# Fitting a minibinder to a bacterial inorganic diphosphatase

The starting design is an 88-residue minibinder that cannot be placed reliably on its target, a bacterial inorganic diphosphatase. All structures and binding outcomes here are computed, not measured.

Target sequence: MSIDEDRDQLHRDGRCDVVVEIPRGSRNKYEASEDGEIWFDRRLGGPAGFPGDYGYVIGSDGEDGDALDALVLLEEATFPGVHMRCRVIGAFALQVGDIAETKLIVVPETDHHADHLQDLTDLPPAFLDELGAFFTAYRMLETVSVSVGERLDRAAALDVLVAGQG

Starting design: MTIKEKVRYLVALVVSILLSKYGVDYDVPLDIVKKGDVISLEEEVGDFLIKVRNIDKDKARAELFHDGELIVEATADSKNNVEAKRYR

Each variant is made from the working design, meaning the best so far, and compared with it. Residues belong to the binder unless identified as the target's.

## The first helix

What happens with three mutations in the first helix: L to Y at position 19, S to V at 20 and K to L at 21?

Prediction: Binding is predicted to be far stronger, and this becomes the working design. The binder now docks, with Y19 lying against target P47 and A48 and hydrogen-bonding to that proline's backbone. V20 nestles among target A48, F134, A137 and L141, while L21 covers target A137, M140 and L141. Nonpolar side chains probably suit this greasy patch better than serine and lysine, though no single mutation can take the credit.

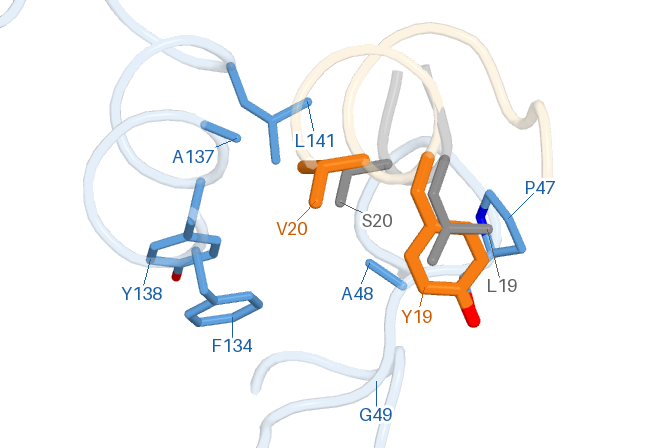
S to V at 20 and L to Y at 19 near target P47, A48, F134, A137 and L141, with the old binder overlaid on the new pose (old side chains gray, new orange, target blue). Throughout, dashed lines are the polar contacts of just the one model drawn; the discussion ignores those that don't recur across predictions.

What about S to F at position 16 and I to F at 17 in this helix, with V to Q at 82 in the sixth strand?

Prediction: The modelled interface deteriorates sharply, leaving no reliable placement. S16 previously sat against target A133, and I17 against target A137 and M140, where aromatic rings may not fit. V82 shared a backbone hydrogen bond with target V148, and its mutation could also contribute.

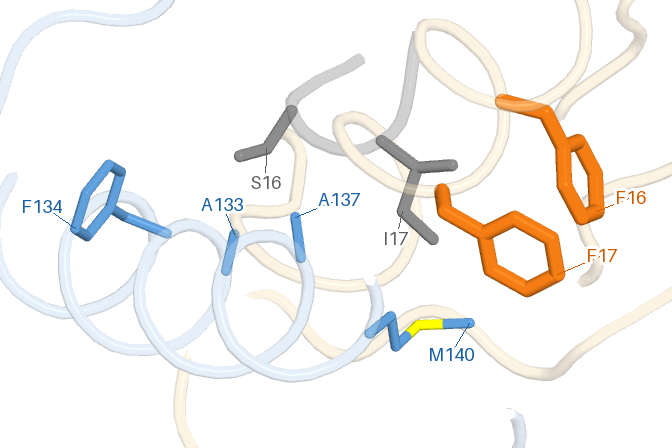
S to F at 16 and I to F at 17, overlaid on the earlier pose beside target A133, F134, A137 and M140.

How does the helix respond to L to P at position 21?

Prediction: The mutation is predicted to be highly deleterious. Leucine touched target A137, M140 and L141; with proline, the docking is uncertain. Proline has less reach and lacks a backbone amide hydrogen, so it probably both removes packing and distorts the helix.

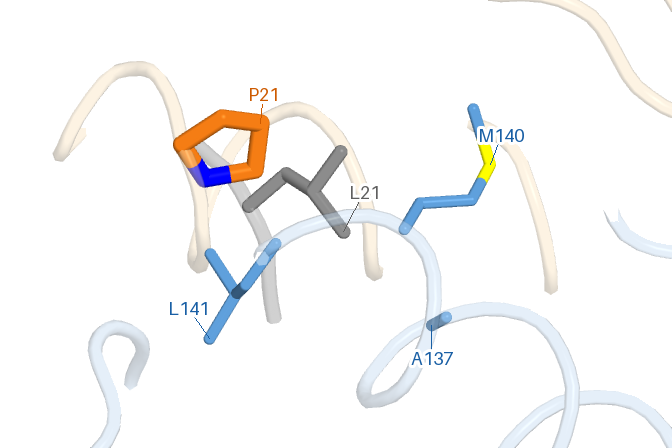
L to P at 21, with target A137, M140 and L141.

## The sixth strand

What follows from N to Y at position 81 in this strand and R to W at 88, the chain's end?

Prediction: Predicted binding is weaker. N81 grazed target V148 and G149, whereas Y81 rests on that glycine. W88 brushes target M140, where R88 had no lasting contact. V72 also gains contact with target M140, but L21 loses target A137 and M140, suggesting that the new contacts do not repay the disturbed helix packing.

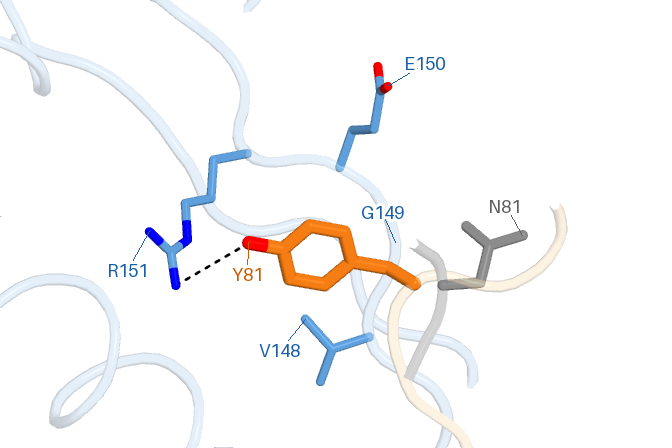
N to Y at 81, with target V148 through R151.

And Y to F at helix position 19, together with R to Y at strand position 86?

Prediction: This variant is far inferior by the score and has no dependable pose. Y19 had hydrogen-bonded to the backbone of target P47. R86 had hydrogen-bonded to the backbones of target M140 and T143, packed against target M140 and V144, and paired its backbone with that valine's. Tyrosine probably cannot reproduce arginine's network, but either mutation could be responsible.

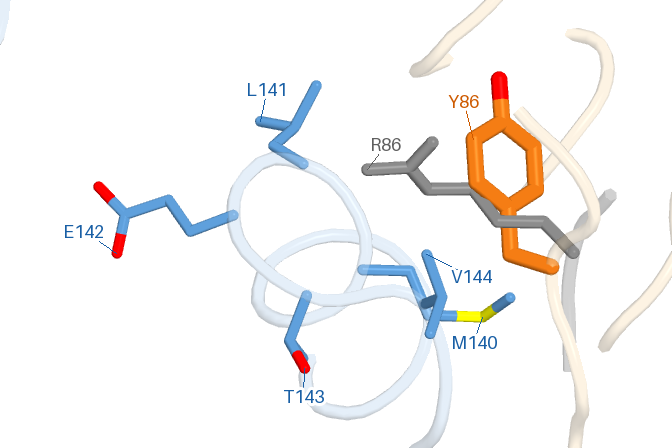
R to Y at 86, overlaid on the earlier pose beside target M140 through V144.

## The helix and its adjoining loop

Does D to P at position 27, in the loop after the helix, make a difference?

Prediction: The mutation is predicted to be beneficial and is kept. Neither residue consistently touches the target, so contacts do not explain the gain. Proline may stiffen the loop in a useful shape.

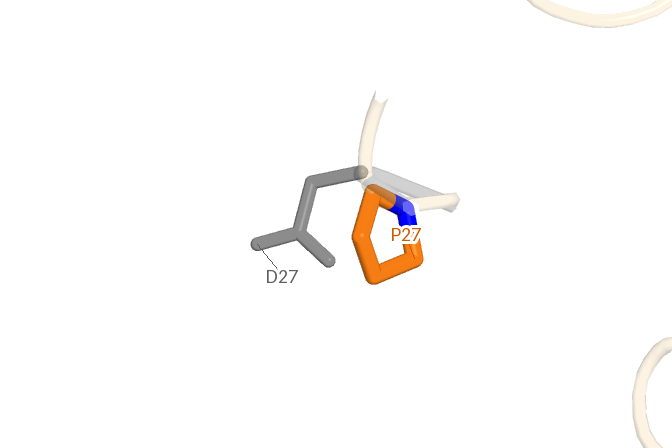
D to P at 27, with no target residue near enough to draw.

How do Y to M at helix position 19 and Y to E at loop position 26 fare?

Prediction: The modelled interface improves, and both mutations carry forward. M19 lies against target P47 and A48 as tyrosine did, position 26 still has no steady partner, and D25 now reaches target P47. Flexible methionine may let the loop settle closer, although E26 could matter too.

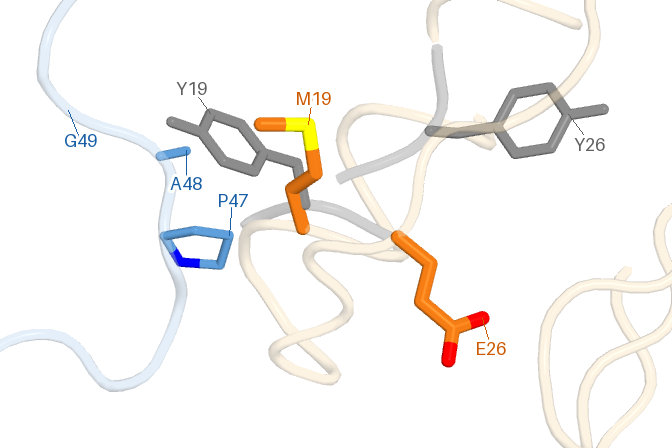
Y to M at 19 and Y to E at 26, with target P47, A48 and G49.

What does Y to F at position 9, earlier in the helix, do?

Prediction: Predicted binding is stronger, so F9 joins the working design. The ring keeps its contacts with target D129 and G132 and adds target A133, while R8 gains a salt bridge to target D129. Removing the hydroxyl may let the two helices fit more snugly.

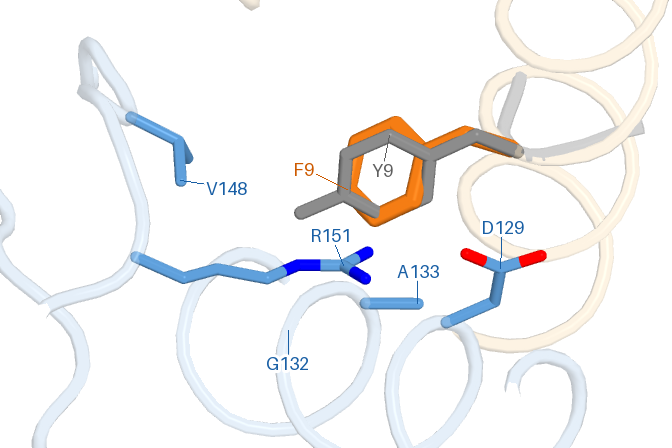
Y to F at 9, with target D129, G132, A133, V148 and R151.

What if V to S at helix position 20 accompanies R to M at strand position 86?

Prediction: The pair is predicted to be strongly deleterious, and no clear docking remains. Serine puts a hydroxyl where valine met the nonpolar target residues F134, A137 and L141. Methionine cannot donate arginine's side-chain hydrogen bonds to target M140 and T143. Either loss might suffice.

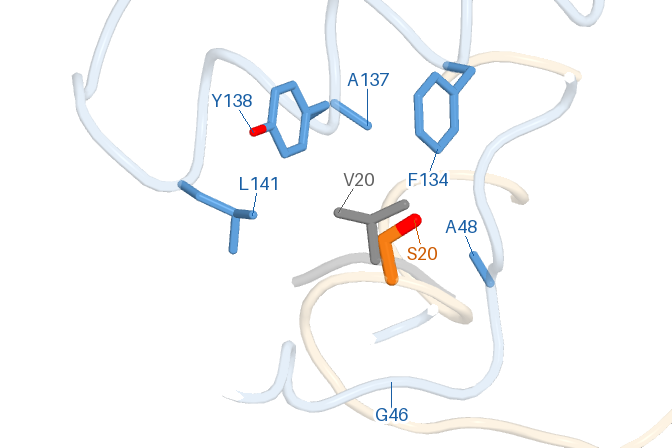
V to S at 20, overlaid on the earlier pose near target A48, F134, A137 and L141.

Suppose V to S at position 20 comes instead with F to Y at 9?

Prediction: Predicted binding is far weaker, again without a trustworthy pose. F9 had touched target D129, G132 and A133, but restoring tyrosine merely recreates the previous working design, which docked. That singles out serine for the lost pose, probably because it cannot replace valine's packing against target F134, A137 and L141.

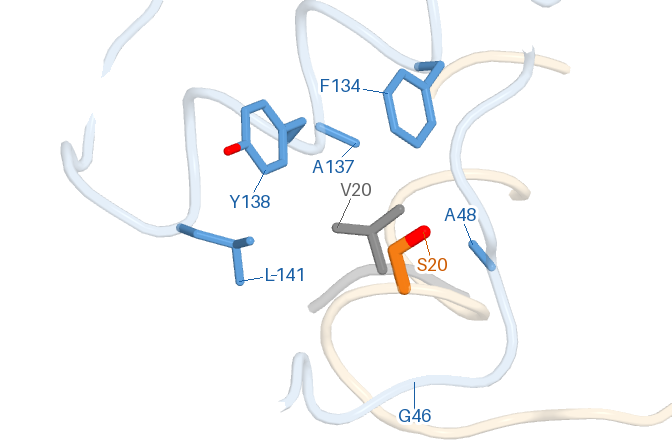
V to S at 20 in this variant, superimposed on the earlier pose by target F134, A137, Y138 and L141.

## Across strand and helix

How does A to S at position 84, in the sixth strand, turn out?

Prediction: It is far inferior by the score. Serine retains alanine's packing against target M140 and backbone pairing with target V146, even adding a hydrogen bond to that backbone. Elsewhere, F9 gains target V148 and A12 loses target D129. These shifts hardly explain so large a drop; perhaps removing the hydroxyl from water costs more than its bond returns.

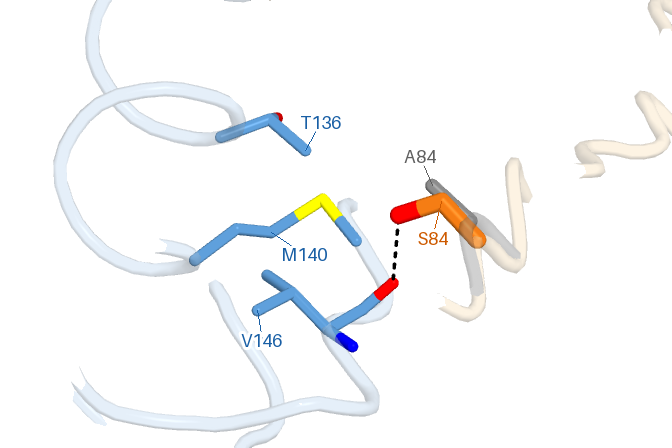
A to S at 84, with target T136, M140 and V146.

What comes of A to R at position 12 and V to K at 20, both in the helix?

Prediction: The modelled interface deteriorates severely, and the binder has no settled position. A12 had touched target D129, which arginine might attract, but the longer side chain may not fit. Lysine brings charge to valine's nonpolar site on target F134, A137 and L141, a likely cause that this pair does not isolate.

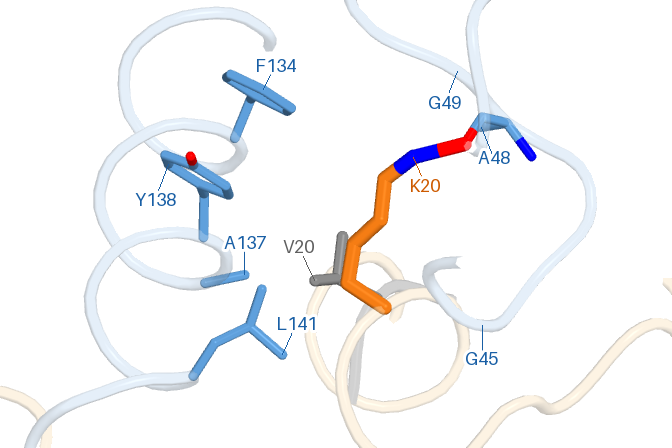
V to K at 20, with target A48, F134, A137, Y138 and L141.

What about A to M at helix position 12, V to F at loop position 24 and R to F at strand position 86?

Prediction: Computed binding is much weaker, with no convincing placement. Methionine may crowd alanine's spot beside target D129, and phenylalanine cannot supply arginine's side-chain bonds to target M140 and T143. V24 had only skimmed target P47. This variant alone cannot apportion the loss.

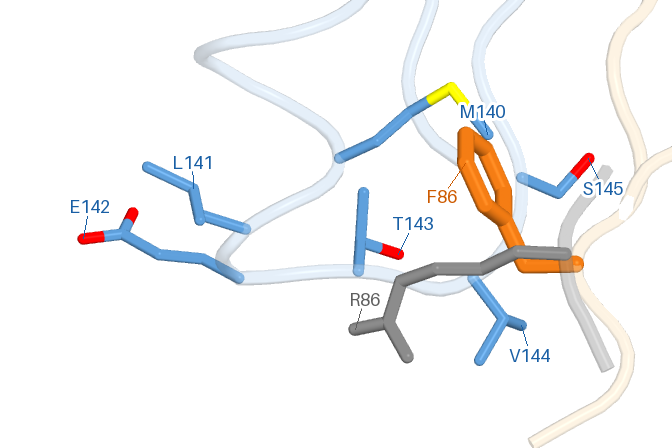
R to F at 86, overlaid on the earlier pose beside target M140 through S145.

## The rim of the interface

What is the effect of R to Y at helix position 8?

Prediction: The variant is inferior by the score. Arginine's salt bridge to target D129 disappears, tyrosine finds no stable partner, and A12 also loses that aspartate. Positive charge seems useful opposite this acidic spot.

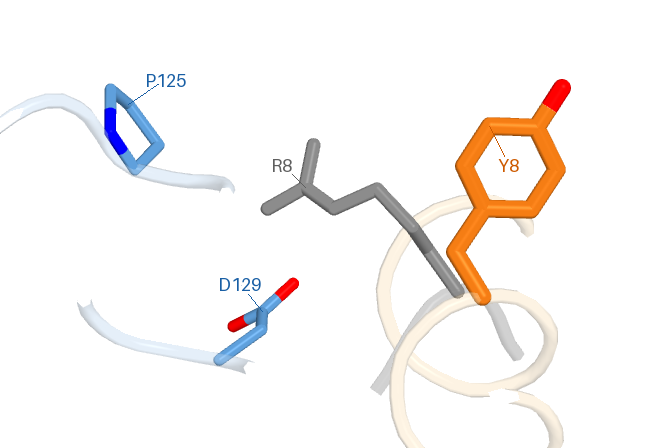
R to Y at 8, with target P125 and D129.

And V to F at loop position 24 on its own?

Prediction: The mutation is predicted to be roughly neutral and is not kept. Either side chain only grazes target P47, so size appears to matter little here. This suggests that the earlier triple variant suffered from its mutations at 12, 86 or both.

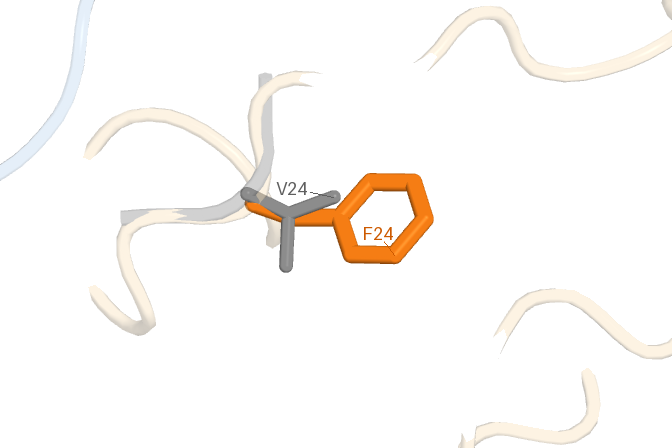
V to F at 24, with no target residue within drawing range.

## The whole interface

The best design, far superior to the start by the score and confidently docked, carries the new residues F9, M19, V20, L21, E26 and P27.

Final design: MTIKEKVRFLVALVVSILMVLYGVDEPVPLDIVKKGDVISLEEEVGDFLIKVRNIDKDKARAELFHDGELIVEATADSKNNVEAKRYR

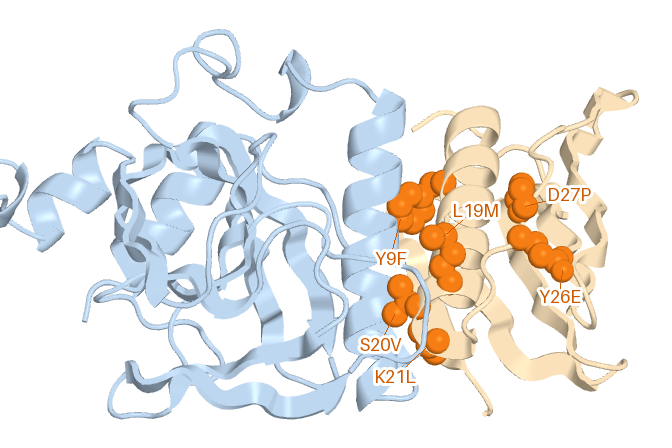
The final complex, with the target pale blue, the binder pale orange and side chains that differ from the start as orange spheres.

The predictions favor a nonpolar helix face against the target's helix: V20 on target F134, A137 and L141, flanked by L13, I17 and L21. They prefer phenylalanine to tyrosine at 9, and arginine at 8 opposite target D129. M19 covers target P47 and A48, and proline is favored at loop position 27. Small residues at 12 and 16 appear suitable, although neither was mutated alone.

The favored designs also pair the backbones of V82, A84 and R86 with target V148, V146 and V144. Alanine suits 84, and arginine at 86 adds side-chain hydrogen bonds, though its replacements always came with other mutations. The predictions argue against polar or charged residues at 20, proline at 21 and serine at 84, and more tentatively against aromatic bulk at 16 and 17 or giving up R86.